The target was an L27 domain-containing protein from Nematocera.

Target sequence: MPVKKQEAHRALELLEDYHSRLSTPQDRALRSAIERVIRIFKSRLFQALLDIQEFYELTLLDESKTVQQKTAETLLIASKWEQDNAIKANEANRIKQQEQEQQQQLQHQQAPPQLLLQQDVDRQPIMELPSPRLTTTKVSR

Starting binder sequence: MSDIEEIYRALEKIERNIRKAYKQIRKLLGNREDYPEVIEAIEEAIDDFKIVKEFLMKKLRRR

This is the structural model for those sequences.
């Protein structure tokens, strides 16, 4: 049974509350380990892991789906993963190219600007946050 | 029933599900080494969850 995002958020709240109560020198190592776990919960990697485990439970283990459906959904998620990994690799390449350009001085090519158009909306639509209250609205999901 | 027990159970469920997802990620990547940073980050996360669980279990044994 997959971990839902609400359950992960609850676990994060519990971890942060417990962390705030750990004050003794005896608990220094535990406090440090909890800090690392809290950073993991807030990371983009963790959000991707929750999506992947949900995909595993909702698609691959769903015996009501045909092999054709499972294959189509697997190809779709693999394509998203390739796009996400390309974005991360592009950032690393851009950093390396900037360092090389400073050394070589030129070279003129940059990491190709990825067409992030389908994903880059996530960088901005955050102004929607006013309302998850009743989110049920529009939902064009 | 204590806060420590509730945290332990939550981390255990999350770790179990992350391990399942990790196995699936390894299958999709085909055991290729094209994504070493992602694999390392997942393995570090699993290790940190284990470390916290071990500390919490130690406290639970002492009550």
């Amino acid at each position: 049974m997959p971990v839902k995002k609400q359950e992960a958020h609850r676990a994060l709240e519990l971890l942060e509350d417990y962390h705030s109560r750990l004050s003794t020198p005896q608990d220094r190592a535990l406090r440090s380990a909890i800090e690392r776990v809290i950073r993991i919960f807030k990371s983009r990697l963790f959000q991707a892991l929750l999506d992947i485990q949900e995909f595993y439970e909702l698609t691959l283990l769903d015996e009501s789906k045909t092999v054709q459906q499972k294959t189509a959904e697997t190809l779709l998620i693999a394509s998203k993963w390739e796009q996400d990994n390309a974005i991360k690799a592009n950032e690393a390449n851009r950093i390396k190219q900037q360092e090389q350009e400073q050394q070589q001085q030129l070279q003129h090519q940059q990491a190709p600007p990825q067409l992030l158009l389908q994903q880059d909306v996530d960088r901005q639509p955050i102004m929607e946050l006013p309302s998850p209250r009743l989110t049920t609205t529009k939902v064009s999901r | 029933m204590s806060d420590i027990e509730e945290i332990y159970r939550a981390l255990e469920k999350i770790e179990r599900n992350i391990r399942k997802a990790y196995k699936q990620i390894r299958k999709l990547l085909g055991n290729r080494e094209d994504y070493p940073e992602v694999i390392e980050a997942i393995e570090e996360a699993i290790d940190d969850f284990k470390i916290v669980k071990e500390f919490l279990m130690k406290k639970l044994r002492r009550r």

Every structure and shift in binding described here was predicted by computer, and none was measured.

The first trial changed the binder's glutamine 24 to leucine and leucine 56 to tyrosine. Gln24 had rested against the target's Tyr56 and Leu60, and Leu56 against its Tyr18. With both changes, the complex was predicted to form less readily, so the starting design remained the running best. The variant could not be placed reliably on the target. Tyrosine may have been too bulky, but neither change could be blamed separately.

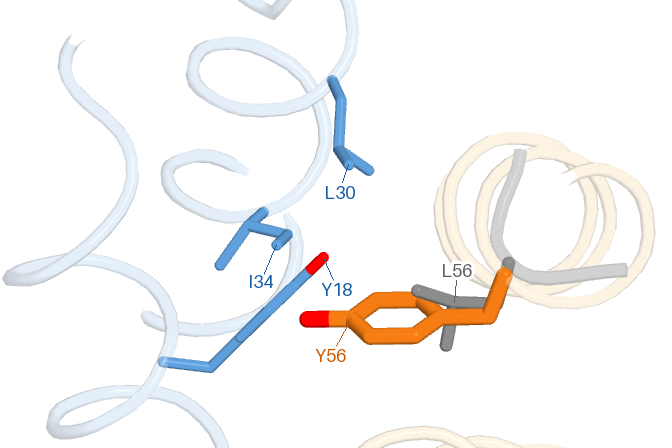
Leucine 56 to tyrosine, overlaid on the earlier pose, with the old side chain gray, the new one orange, and target residues Tyr18, Leu30 and Ile34 blue. Here and below, any dashes link polar atoms that lie close in one sampled model; the text goes by what most predictions agree on, which may be fewer bonds.

The second trial changed isoleucine 4 to phenylalanine and glutamate 6 to tyrosine in the binder's first helix. Ile4 had touched target Tyr18, while Glu6 lay against target Leu14 and formed a salt bridge with Arg10. The pair came out far behind the running best in predicted binding and was dropped. Again no trustworthy pose emerged. Two new rings may have crowded this end of the helix, and tyrosine could not replace glutamate's charge.

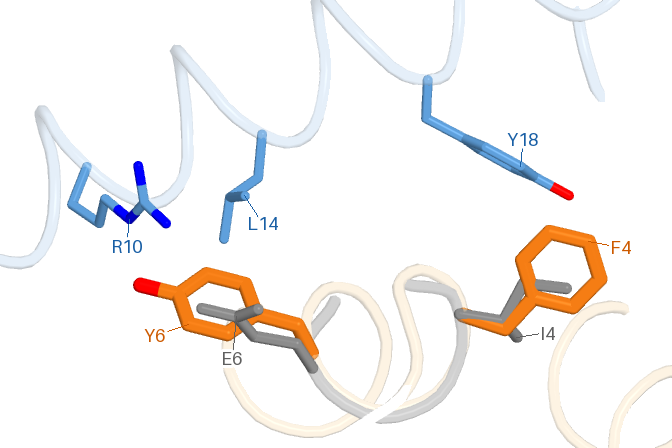
Isoleucine 4 to phenylalanine and glutamate 6 to tyrosine, overlaid on the earlier pose beside target Arg10, Leu14 and Tyr18.

Next came isoleucine 51 to glutamate in the second helix, where Ile51 had only grazed the target's Ala33 and Arg36. The edited binder was predicted to bind more strongly and became the running best. Glu51 settled against Ala33 and made a salt bridge with Arg36. Glutamate probably suited both neighbors, offering a short hydrocarbon stretch to the alanine and a negative tip to the arginine.

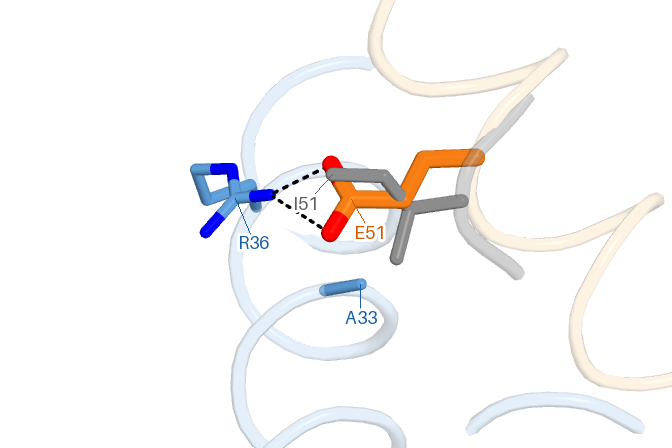
Isoleucine 51 to glutamate, with target Ala33 and Arg36.

The fourth trial changed glutamate 6 to isoleucine. In the running best, Glu6 leaned on target Leu14. The change made predicted binding weaker and was discarded. Ile6 hardly reached Leu14, and contacts shifted elsewhere. A greasier side chain was apparently no help if it fell short of its partner, and it also gave up a negative charge near target Arg10.

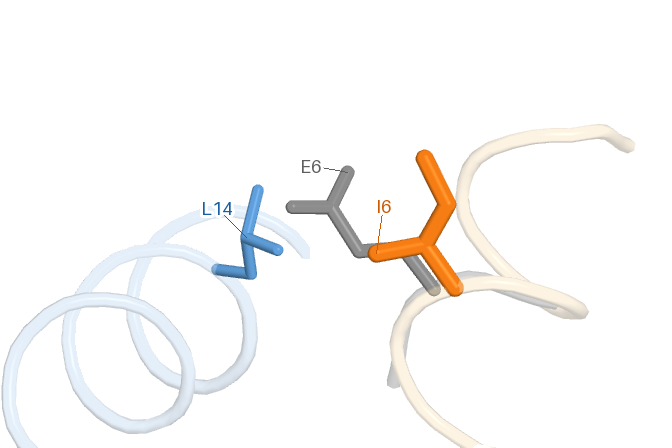
Glutamate 6 to isoleucine beside target Leu14, with the old binder overlaid on the new pose.

The fifth trial changed isoleucine 18 to lysine, replacing a residue that sat against target Leu49. Predicted affinity fell sharply, and Ile18 stayed. There was no dependable pose to inspect, but a likely explanation is the cost of pulling a charged group out of water and into hydrophobic surroundings.

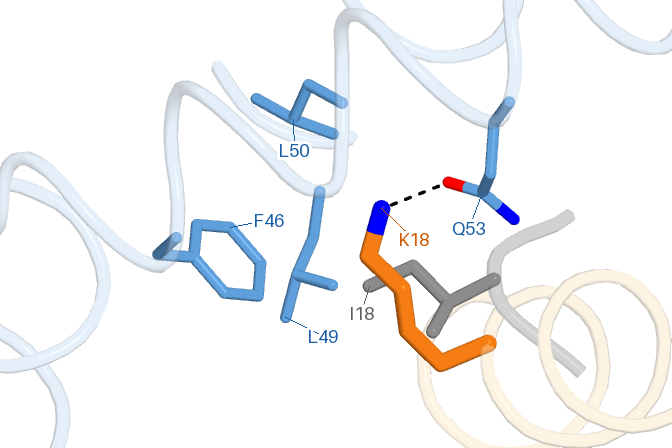
Isoleucine 18 to lysine, with target Phe46, Leu49, Leu50 and Gln53.

In the loop between the binder's helices, the sixth trial changed tyrosine 35 to methionine. Tyr35 had contacted the target's Ala78 and Glu82. Relative to the running best, this gave a better predicted binder, and the change was carried forward. Met35 lay against target Trp81. The binder's Asn17, Ile18 and Lys20 gained contacts with target Pro2, Phe46 and Gln53, respectively, while its Leu29 left Thr74 and Leu75. Flexible methionine may have let the partners settle together more comfortably.

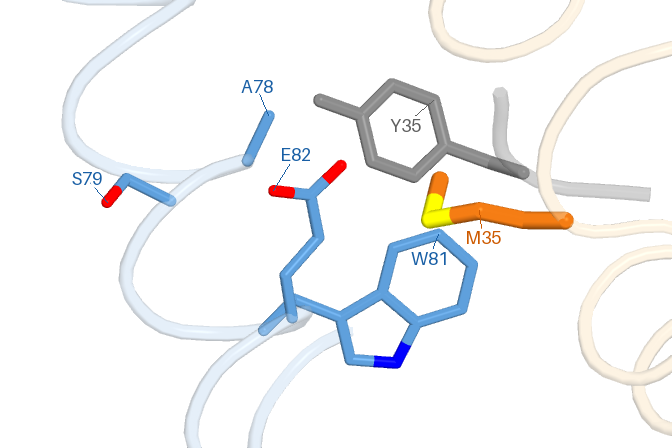
Tyrosine 35 to methionine, with target Ala78, Ser79, Trp81 and Glu82.

The seventh trial changed the neighboring aspartate 34 to serine. Asp34 had no lasting contact with the target. The complex was predicted to form less readily, so the change was set aside. Ser34 made no lasting contact either. Among several shifts elsewhere, binder Ile18 and Lys20 lost their hold on target Phe46 and Gln53, suggesting an indirect effect through the loop.

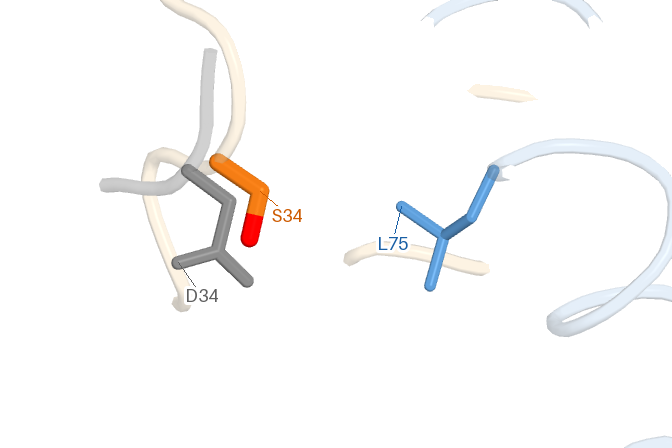
Aspartate 34 to serine, with target Leu75 and the old binder overlaid on the new pose.

The eighth trial combined lysine 20 to phenylalanine with isoleucine 25 to leucine. Lys20 had touched target Gln53, and Ile25 target Ile52. In predicted binding, the pair finished behind the running best and was not kept. Phe20 reached both Gln53 and Tyr56 of the target, but Leu25 found no steady partner. These contacts alone could not show which change was responsible.

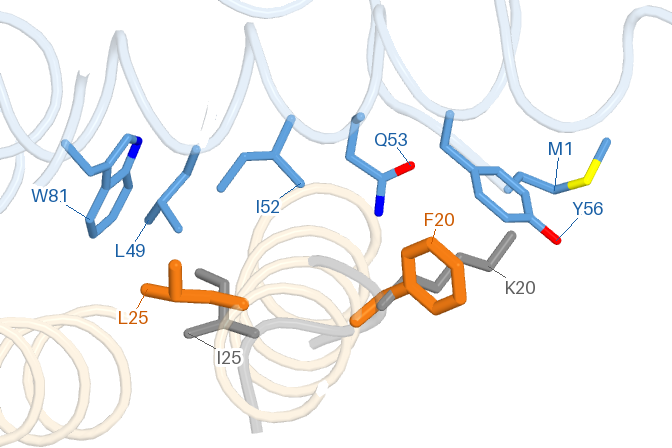
Lysine 20 to phenylalanine and isoleucine 25 to leucine, with target residues including Ile52, Gln53 and Tyr56.

The ninth trial changed lysine 20 to phenylalanine alone, again replacing the side chain beside target Gln53. This binder was expected to bind much less strongly, and the running best stood. Phe20 traded Gln53 for target Tyr56, while binder Leu28 and Leu29 gained contacts. That did little to explain so large a loss, though the result showed that Phe20 could fare badly without Leu25.

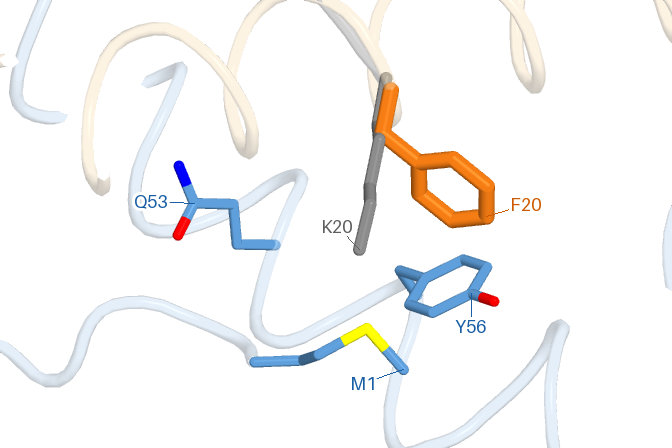
Lysine 20 to phenylalanine, with target Met1, Gln53 and Tyr56.

The tenth trial changed alanine 10 to lysine, where the binder's small methyl group had just brushed target Ala11. Computed affinity dropped steeply, so alanine was retained. Lys10 pressed against the target's Arg10, Ala11 and Leu14. It touched more of the target, but probably at the price of squeezing a long, positive side chain beside a positive arginine.

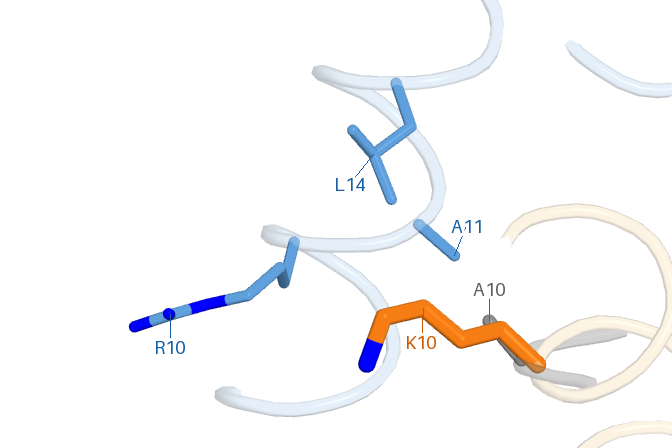
Alanine 10 to lysine, with target Arg10, Ala11 and Leu14.

The eleventh trial changed alanine 21 to valine and glutamate 44 to arginine. Ala21 had lightly touched target Leu49, Ile52 and Gln53, while Glu44 had no regular partner on the target. The result was a roughly equivalent binder by prediction, and neither change was adopted. Val21 sat more firmly against Ile52 and Gln53, and Arg44 stayed clear of the target. Binder Ile25 and Lys20 lost their contacts with those same residues, so gains and losses may have canceled.

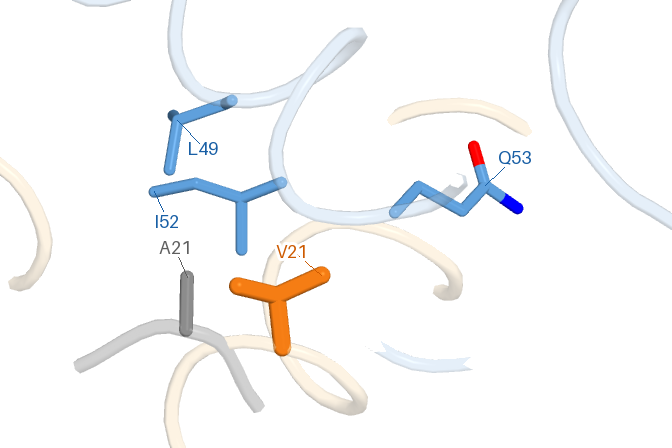
Alanine 21 to valine, with target Leu49, Ile52 and Gln53.

The twelfth trial changed glutamate 51 to aspartate. Glu51 had been resting on target Ala33 and pairing with Arg36. The modelled complex formed less readily, and glutamate stayed. Asp51 kept the salt bridge but lost Ala33, which binder Phe55 now touched. Taken with the original isoleucine, this suggested that the position needed both negative charge and enough length.

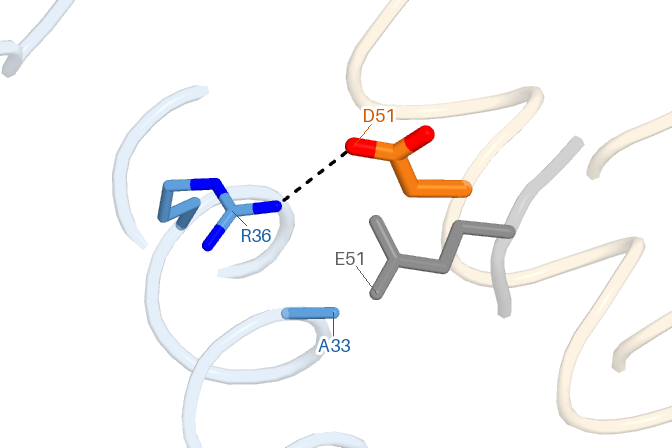
Glutamate 51 to aspartate, with target Ala33 and Arg36.

The thirteenth trial paired lysine 20 to phenylalanine with arginine 32 to serine. Lys20 lay against target Gln53, while Arg32, in the loop, had no persistent target contact. This pair came out ahead in predicted binding and became the running best. Phe20 contacted target Gln53 and Tyr56, and Ser32 remained off the interface. Binder Ile25 gained target Leu75, and binder Leu28 gained Thr71 and Ala72. Since Phe20 alone had fared poorly in the same background, Ser32 made the difference in its company, perhaps by letting the loop and first helix reposition. Ser32 was never tried by itself.

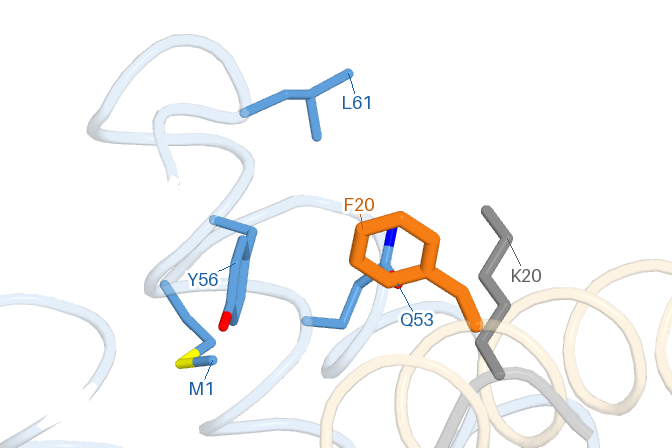
Lysine 20 to phenylalanine, with target Met1, Gln53, Tyr56 and Leu61.

The fourteenth trial made the change of aspartate 34 to serine in this new background, where Asp34 still had no stable target contact. It made predicted binding much weaker and was rejected. Ser34 stayed away from the target too. Despite some gains elsewhere, binder Phe20, Ala21 and Ile25 lost target Gln53, Leu49 and Leu75, respectively. Once more, the loop seemed to influence how the first helix sat.

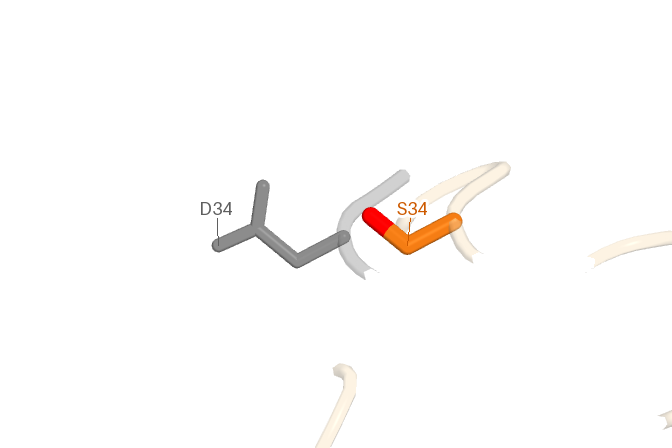
Aspartate 34 to serine, with no target residue near enough to draw.

The fifteenth trial combined aspartate 34 to serine with alanine 45 to methionine. Asp34 lacked a steady target partner, and Ala45, in the second helix, touched target Ile40. Predicted affinity rose, and both changes entered the running best. Ser34 still made no regular contact, but Met45 spread across the target's Ile40, Leu45, Phe46 and Leu49, while binder Ile18 gave up Leu49 and binder Ile42 gave up Leu45. Because Ser34 alone had hurt, the gain pointed to methionine, which probably filled a hydrophobic hollow too deep for alanine.

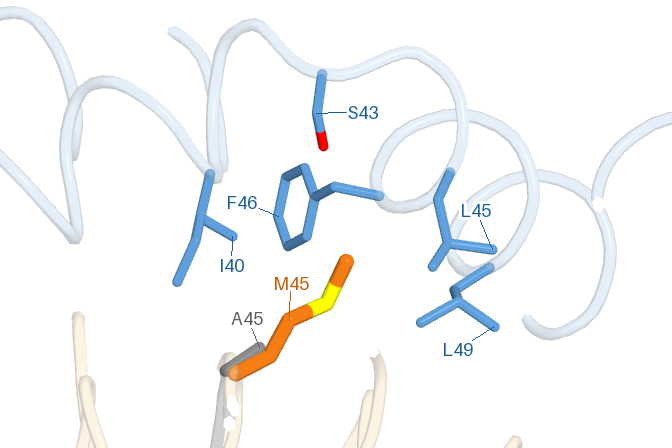
Alanine 45 to methionine, with target Ile40, Ser43, Leu45, Phe46 and Leu49.

The sixteenth trial changed aspartate 3 to methionine and isoleucine 7 to valine. Asp3 had formed a salt bridge with target Arg21, and Ile7 had nestled among target Leu14, Leu15 and Tyr18. The variant was predicted to be about as good a binder as the running best, which kept its place. Met3 lay along the target's Asp17, Tyr18 and Arg21, while the shorter Val7 held Leu14 and Tyr18 but missed Leu15. New packing may have offset the lost salt bridge.

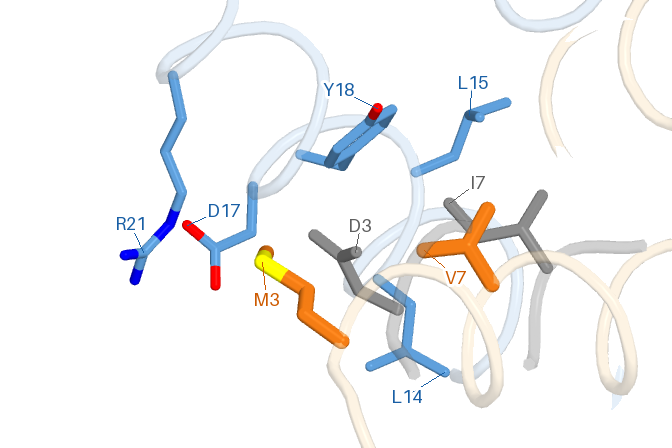
Aspartate 3 to methionine and isoleucine 7 to valine, with target Leu14, Leu15, Asp17, Tyr18 and Arg21.

The best design overall came from the fifteenth trial. It carried Phe20, Ser32, Ser34, Met35, Met45 and Glu51, and was predicted to bind far better than the starting design, with a confidently modelled interface.

Final binder sequence: MSDIEEIYRALEKIERNIRFAYKQIRKLLGNSESMPEVIEAIEEMIDDFKEVKEFLMKKLRRR

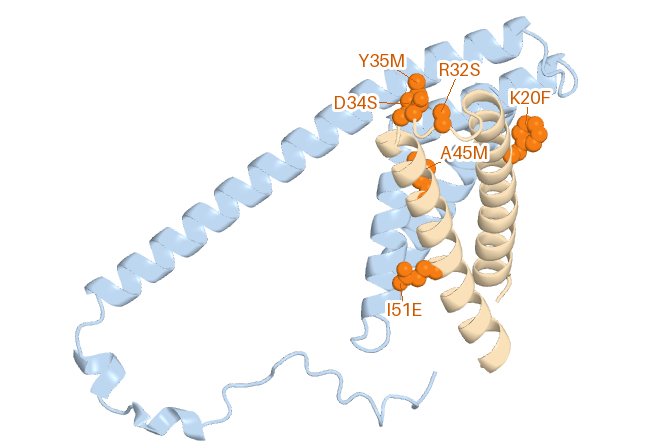
The whole final complex, with the target pale blue, the binder pale orange and the side chains that differ from the start as orange spheres.

For this target, the predictions favored a hydrophobic face spanning both binder helices. On the first, Ile4 and Ile7 covered the target's patch around Tyr18, and Leu11, Ile14 and Ile18 covered its Phe41 and Phe46. On the second, Phe49, Val52 and Phe55 followed the target from Ala29 to Phe41, and position 45 favored a long, flexible, nonpolar side chain. Salt bridges bordered this face, joining binder Asp3, Glu6, Lys13, Lys27 and Lys59 to target Arg21, Arg10, Glu7, Glu63 and Asp27, respectively. Binder Asp48 and Glu51 shared target Arg36, with glutamate preferred to aspartate at 51.

Around the binder's loop, the predictions favored methionine over tyrosine at 35, and combinations mattered: Phe20 came out ahead only with Ser32, and Ser34 only with Met45. They argued against lysine at binder positions 10 and 18, isoleucine at 6, and aromatic rings at 4 and 6 together. Extra contact alone was a poor guide, and the clearest predicted gains came where a side chain appeared to match its neighbors in both reach and chemistry.